Interviewer: The target is bacterial NAD(P)H-dependent oxidoreductase subunit E: MSETIAFKPESLEQVHKIIARYPEGRQKSALLPVLHLAQKEFGGWLDVPVMDYVAELLSIKPIEVYEVATFYTMFNMKPVGKYVLEVCRTGPCMVRGSEKILDHIRTKLNIKDGQTTEDGMFTLKPAECLGACGYAPMLQLGKFYHENLTIEKVDEILELCREGQVALD

The starting minibinder is: GFEELFEVVKEKARGMSKEEKKEFVEDFFEFFEYKMYEEMEEMFKNNEDPEERRRYLEEMLEFFEDMYFYLEEIEN

The predicted pose of the binder on its target:
């Protein structure tokens, strides 16, 4: 973590555009999109210095940022691996076998929910709603969904990740 | 969640003097007490499952207990 926290000029321009979408006095409404940008820019997770910086940019109290960041599952409060496996476990997904997929990943990677493998490659992150429960069991890697999962498909996805062949953007 | 929030609060306070920690935690407690009431109402409005409601309340109570014990540690 650098001693000085600042968005790159290009990213800061985006932040200002996001903030400008909201009326004066409503800068808090920009919090989710700005936190998304901060998480991407500052190593994939949000620590206190980064959250304080976002609070300063939006002219809100740091505690307002902490509350949002800790209660929205899309934000990572700890360092994460290169591939963050977001596995749906909402009610419909559980009915279609998401727990079996989660159990397999826990065993295969030898990690618990929320943990990162020792080599820094994978983080397992159970997620509540990915917006595609009709295609459960499913997981998300970056912006891409991997649907209708089986144990075999999961193993294939993990191997492709190790080979560097899974897109995140 | 409440557990992650408590950890963030402790990390924020880590570099503060004893007096600064006390003031920060007390200010946070006052702010969060009001905020938690609003969040409880929103959670209950969107969720009628008694088990989910109970679990949320238990986590919230644990958070308040953790904050109280943290204040005691600061005083000692």
């Amino acid at each position: 973590m650098s001693e000085t926290i600042a968005f790159k000029p290009e990213s800061l321009e985006q932040v200002h555009k996001i903030i400008a979408r909201y009326p004066e006095g409503r800068q808090k409404s920009a919090l989710l999109p700005v936190l998304h940008l901060a998480q991407k820019e500052f190593g994939g997770w949000l620590d206190v210095p980064v959250m304080d910086y976002v609070a300063e940019l939006l002219s809100i109290k740091p505690i307002e940022v902490y509350e949002v960041a800790t209660f929205y599952t899309m934000f990572n409060m700890k360092p994460v691996g290169k591939y963050v496996l977001e596995v749906c476990r909402t009610g419909p997904c559980m009915v279609r076998g998401s727990e079996k997929i989660l159990d397999h990943i826990r065993t295969k990677l030898n990690i618990k929910d929320g943990q990162t493998t020792e080599d820094g490659m994978f983080t397992l992150k159970p997620a509540e709603c990915l917006g595609a429960c009709g295609y459960a069991p499913m997981l998300q890697l970056g912006k891409f969904y991997h649907e209708n999962l089986t144990i075999e498909k999961v193993d294939e996805i993990l191997e492709l990740c190790r080979e560097g062949q899974v897109a995140l953007d | 969640g409440f557990e992650e929030l408590f950890e963030v609060v402790k990390e924020k306070a880590r570099g503060m003097s004893k007096e600064e920690k006390k003031e920060f935690v007390e200010d946070f407690f006052e702010f969060f007490e009001y905020k938690m009431y609003e969040e409880m109402e929103e959670m209950f409005k969107n969720n009628e499952d008694p088990e989910e409601r109970r679990r949320y309340l238990e986590e919230m109570l644990e958070f308040f207990e953790d904050m109280y014990f943290y204040l005691e540690e600061i005083e000692n």

Designer: All structures and binding effects here are computed estimates that only experiments could confirm.

Interviewer: Does F2→Y/F31→K in the binder strengthen or weaken the complex?

Designer: It is predicted to weaken it. Originally, F2 in the binder's opening loop rests on target F71, and F31 in helix 2 on target I63 and E64. The mutant has no reliable placement, so neither replacement can be singled out.

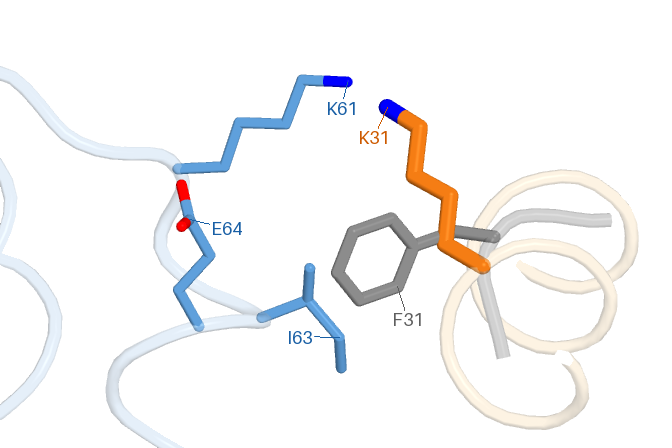
F31→K overlaid on the earlier pose, with the old side chain gray, the new one orange, and target K61, I63 and E64 blue. The close-ups each come from a single predicted structure, whose polar contacts are dashed; the text counts only contacts that most of the models share.

Interviewer: How does F2→Y/K12→Q/E39→D fare against the starting design?

Designer: It fares worse in the prediction. Glutamine removes the charge that pairs binder K12, in helix 1, with target D52, while aspartate keeps position 39 negative, as it was near target E67. Losing the salt bridge may matter, but the new contacts are uncertain.

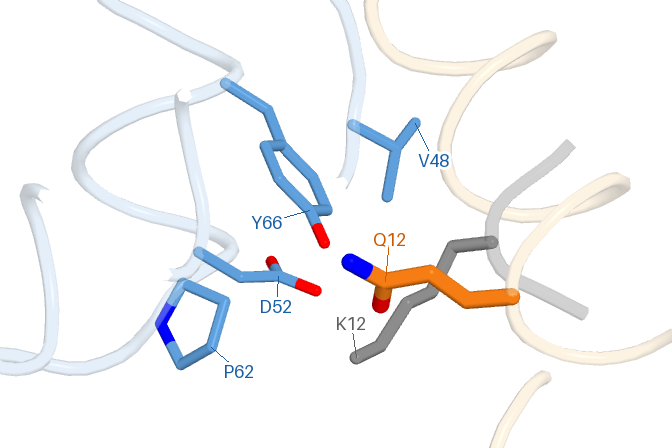
K12→Q overlaid on the earlier pose, with target V48, D52 and Y66.

Interviewer: Describe how G1→K/F28→W/E39→K binds.

Designer: It is expected to bind more weakly than the start. Binder G1 made a backbone hydrogen bond with target T70, and binder F28 lay against target I63. Larger residues there might outweigh any attraction between the new K39 and target E67, though no dependable structure shows this.

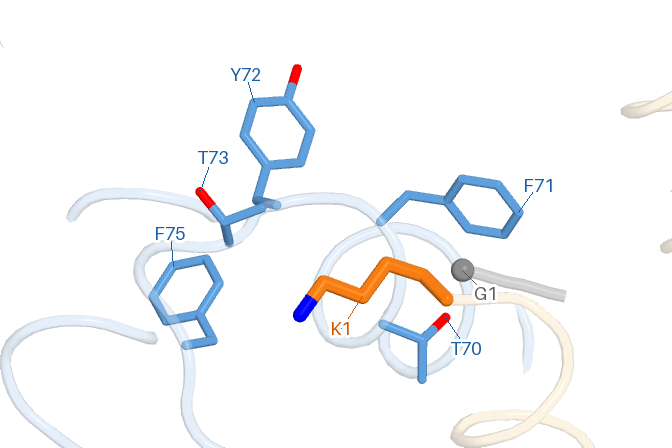
G1→K overlaid on the earlier pose, with target T70, F71 and Y72.

Interviewer: Does F28→V bind less well than the start?

Designer: No, it is predicted to bind better. Valine still meets target I63, and its smaller size may let helix 2 settle in: binder F32 now reaches I63, while binder F31 touches target E67 and binder K35 forms a salt bridge with it. Binder E39 no longer sits near that acid, although binder L5 loses target F71. V28 carries forward.

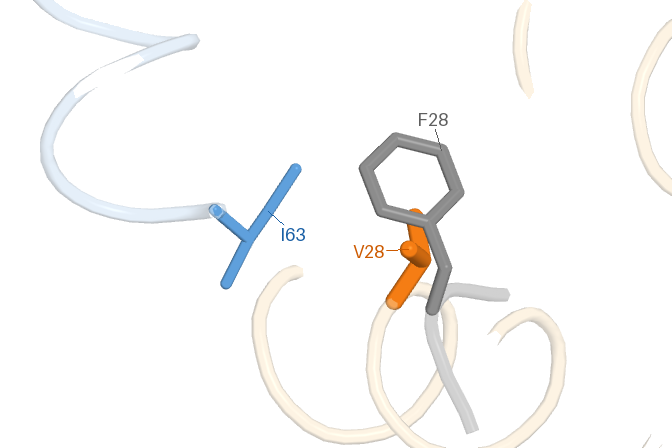
F28→V beside target I63.

Interviewer: Does adding G1→F/V8→M/F31→N strengthen or weaken the complex?

Designer: It weakens the modelled complex greatly. Binder V8, in helix 1, sat against target M51 and Y66, and binder F31 covered target I63, E64 and E67. Methionine may crowd the first patch and asparagine uncover the second, while position 1 loses glycine's flexibility. The mutant's position is unresolved.

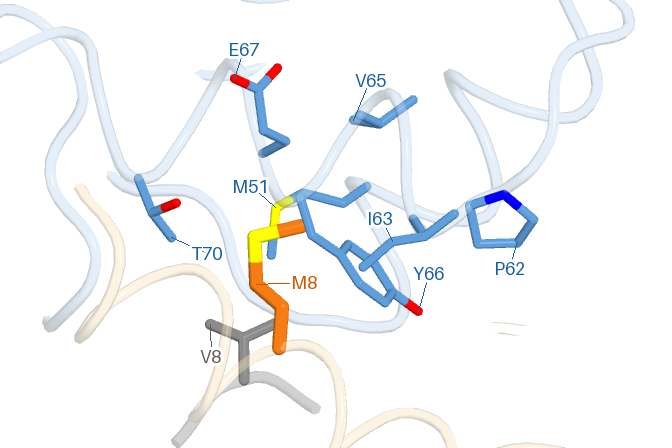
V8→M overlaid on the earlier pose, with target M51, Y66 and T70.

Interviewer: How does L5→Y/V9→W fare against the best design so far?

Designer: It fares far worse in the calculation. In helix 1, L5 leaned on target Y66 and T70, and V9 grazed target I63. Two large rings may not fit there, though no trustworthy arrangement emerges to confirm it.

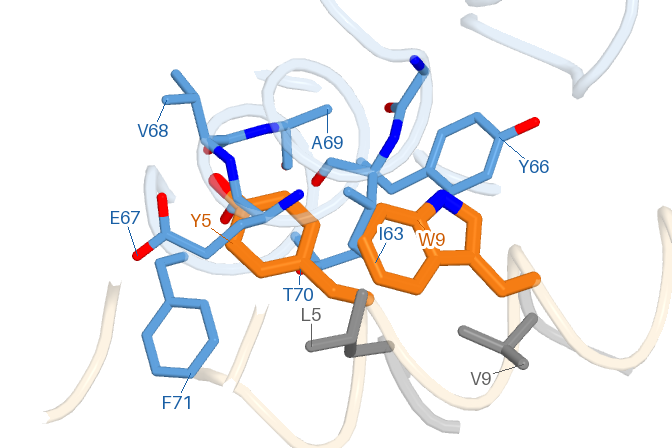
L5→Y/V9→W overlaid on the earlier pose, with target I63, Y66 and T70.

Interviewer: Describe how V8→Y binds by comparison.

Designer: Much more weakly, by prediction. This replacement stands alone, so position 8 is responsible. The new contacts are unclear, but I infer that the space beside target M51 and Y66 suits compact valine better than a bulky ring.

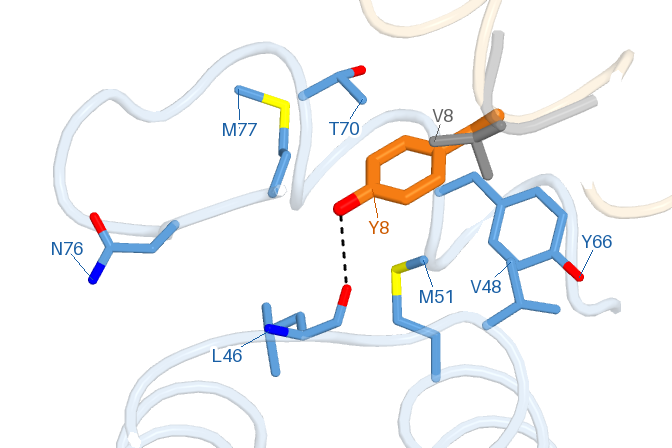
V8→Y with target M51, Y66 and T70.

Interviewer: Does K12→F bind less well than the best design so far?

Designer: Yes, far less well, as computed. Binder K12 laid its chain along target V48 and Y66 and paired its charge with D52. Phenylalanine offers a nonpolar surface but no salt bridge, a plausible cause, although the mutant cannot be placed reliably.

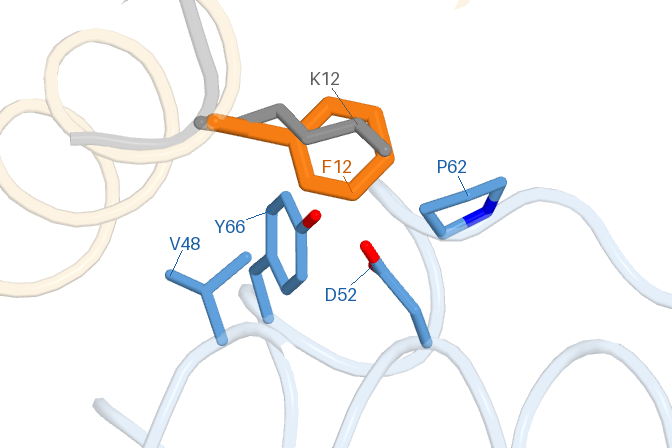
K12→F overlaid on the earlier pose, with target V48, D52 and Y66.

Interviewer: Does L5→F/F24→Y/Y56→D strengthen or weaken the complex?

Designer: It is expected to weaken it sharply. Binder L5 touched target Y66 and T70, binder F24 only brushed Y66, and Y56 in helix 3 had no lasting target contact. Crowding at position 5 or a disturbed binder fold could contribute, but the uncertain structure leaves that open.

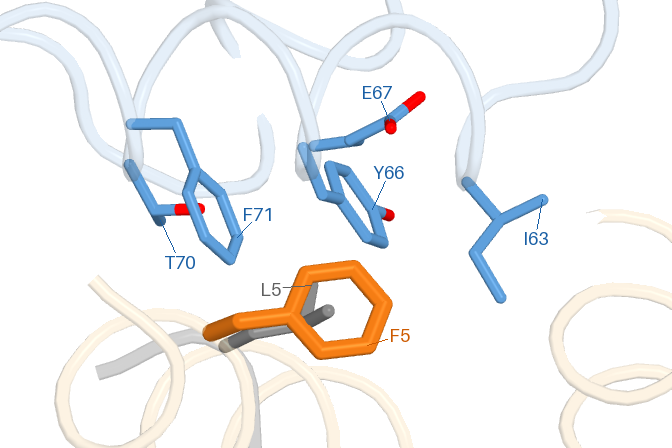
L5→F with target Y66, T70 and F71.

Interviewer: How does G1→L/E11→L/Y56→M fare?

Designer: Far worse than the best design so far, the prediction says. Binder G1 bonded to target T70's backbone, and binder E11 rested on target V48, while position 56 had no steady partner. Without a credible new arrangement, the contacts don't explain the drop.

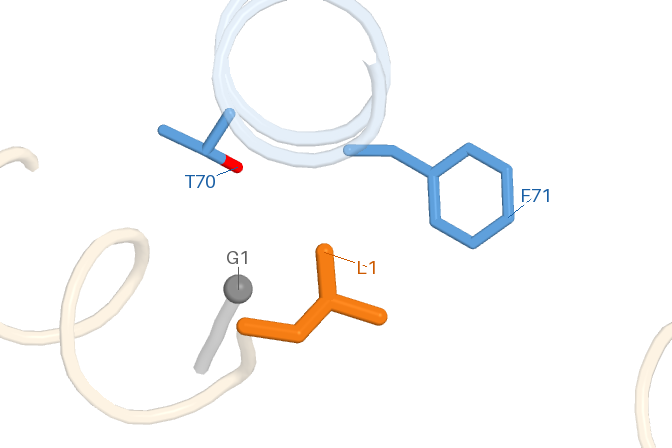
G1→L beside target T70 and F71.

Interviewer: Describe how E11→D/K12→M binds.

Designer: Its predicted binding is much weaker. Aspartate shortens the side chain that reached target V48, and methionine resembles lysine in length but cannot pair with target D52. The geometry is doubtful, yet every mutant lacking binder K12 has lost ground, suggesting its charge matters.

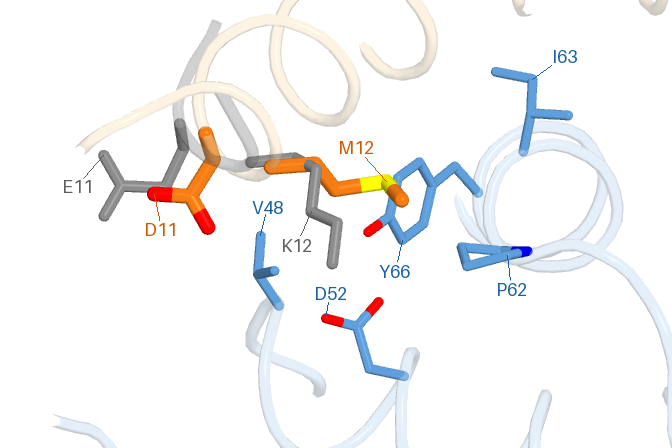
E11→D/K12→M overlaid on the earlier pose, with target V48, D52 and Y66.

Interviewer: Does F31→Y/K35→R bind less well than the best design so far?

Designer: No, its computed binding is better. Tyrosine keeps the ring against target I63, E64 and E67 and adds hydrogen bonds to target K28 and E67. Arginine retains lysine's salt bridge with E67 and also lies against it. Either could supply the gain, and both carry forward with V28.

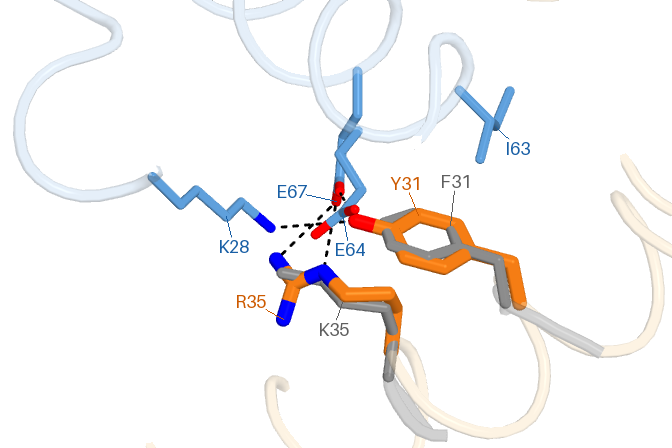
F31→Y/K35→R with target K28, I63, E64 and E67.

Interviewer: Does E4→N/F32→K strengthen or weaken that complex?

Designer: It weakens it, as modelled. In helix 1, the shorter asparagine keeps target T70 but loses M77. In helix 2, lysine trades packing against target I63 and E67 for a salt bridge with E67. Binder F2 and L5 also lose target F71 and T70 respectively, and binder E39 again approaches E67's like charge. The new bridge apparently cannot compensate.

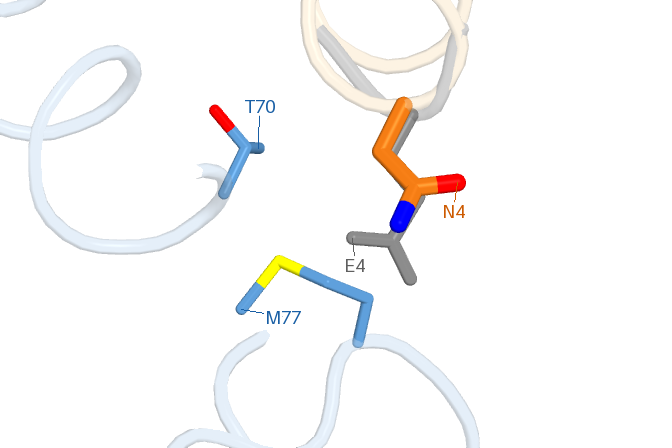
E4→N beside target T70 and M77.

Interviewer: How does E4→R/E11→R/F32→M fare against the best design so far?

Designer: It is predicted to fare better. Binder R4 keeps contact with target T70 and M77 and adds hydrogen bonds to the target backbone at T70, Y72 and F75. Binder R11 leaves target V48 for a salt bridge with target D47 and a hydrogen bond to M77's backbone. Binder M32 touches target E67 but gives up I63.

Binder V8 gains target T70, while binder G1 and L5 lose it and binder F2 loses target F71. Arginine's reach and hydrogen-bond donors plausibly suit these target loops, but no replacement is isolated. All three carry forward.

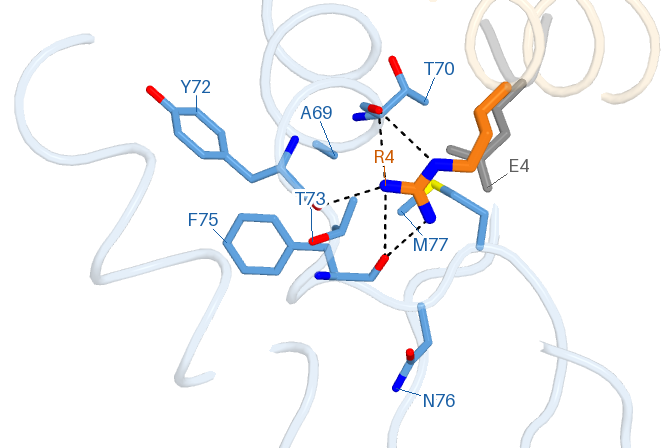
E4→R with target T70, Y72, F75 and M77.

Interviewer: Describe how D27→E binds compared with that design.

Designer: Its expected binding is about the same. Binder D27, in helix 2, had no steady target partner, and the longer glutamate only skims target K61, probably too lightly to matter. D27 stays.

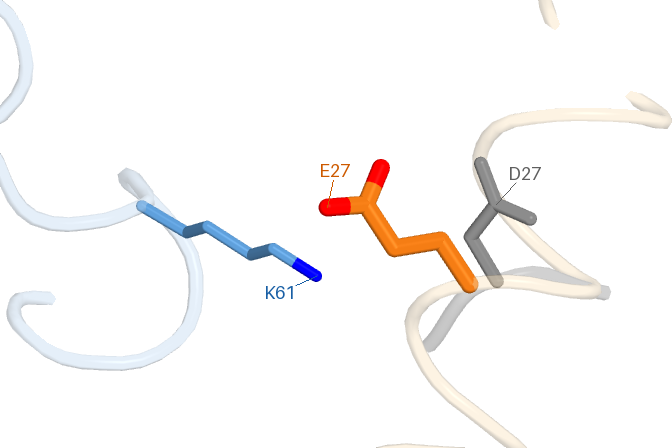
D27→E beside target K61.

Interviewer: Does Y31→T/M32→R/R35→E bind less well than the best design so far?

Designer: Yes, far less well in the prediction. Threonine retains only target I63, losing the ring's wider packing and its hydrogen bonds to target K28 and E67. Glutamate at 35 turns a salt bridge with E67 into a meeting of like charges. Binder R32 now pairs with E67, binder L5 touches it, and binder D27 pairs with target K61, but these gains seem insufficient.

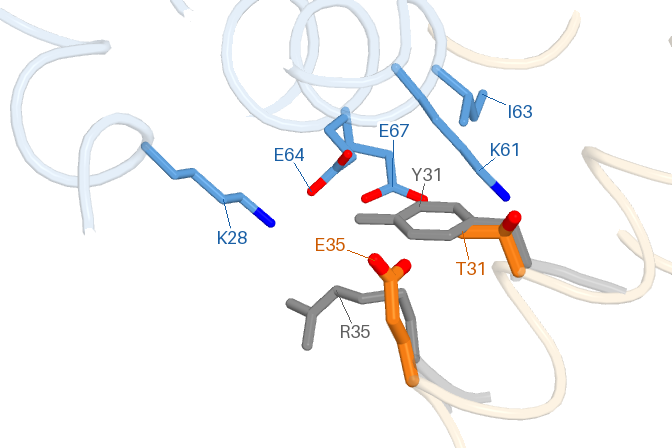
Y31→T/R35→E with target K28, I63, E64 and E67.

Interviewer: Which design is best overall?

Designer: The one carrying E4→R/E11→R/F28→V/F31→Y/F32→M/K35→R. It is predicted to be far better than the start, with a confidently modelled interface: GFERLFEVVKRKARGMSKEEKKEFVEDVFEYMEYRMYEEMEEMFKNNEDPEERRRYLEEMLEFFEDMYFYLEEIEN

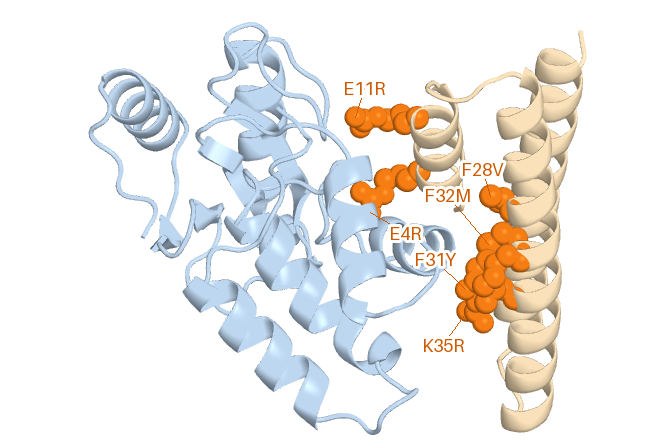
The final complex, with the target pale blue, the binder pale orange and side chains differing from the start as orange spheres.

Interviewer: What does this target want from a binder?

Designer: On binder helix 1, the predictions favor modest nonpolar side chains among long positive ones. L5 and V8 cover target Y66, with V8 also meeting target M51 and T70. Binder R4 bonds to the target backbone at T70, Y72 and F75, while binder R11 and K12 pair with target D47 and D52.

On helix 2, they favor compact valine at 28 against target I63, a hydrogen-bonding ring at 31 reaching target K28 and E67, and methionine at 32 and arginine at 35 against E67, even with that arginine near K28's like charge. Of the retained replacements, only V28 is supported on its own.

The predictions argue against a bulky ring at binder position 8 and against losing lysine at 12. Less directly, from combined replacements, they discourage rings at 5, removing the ring at 31, and an acid at 35 facing target E67.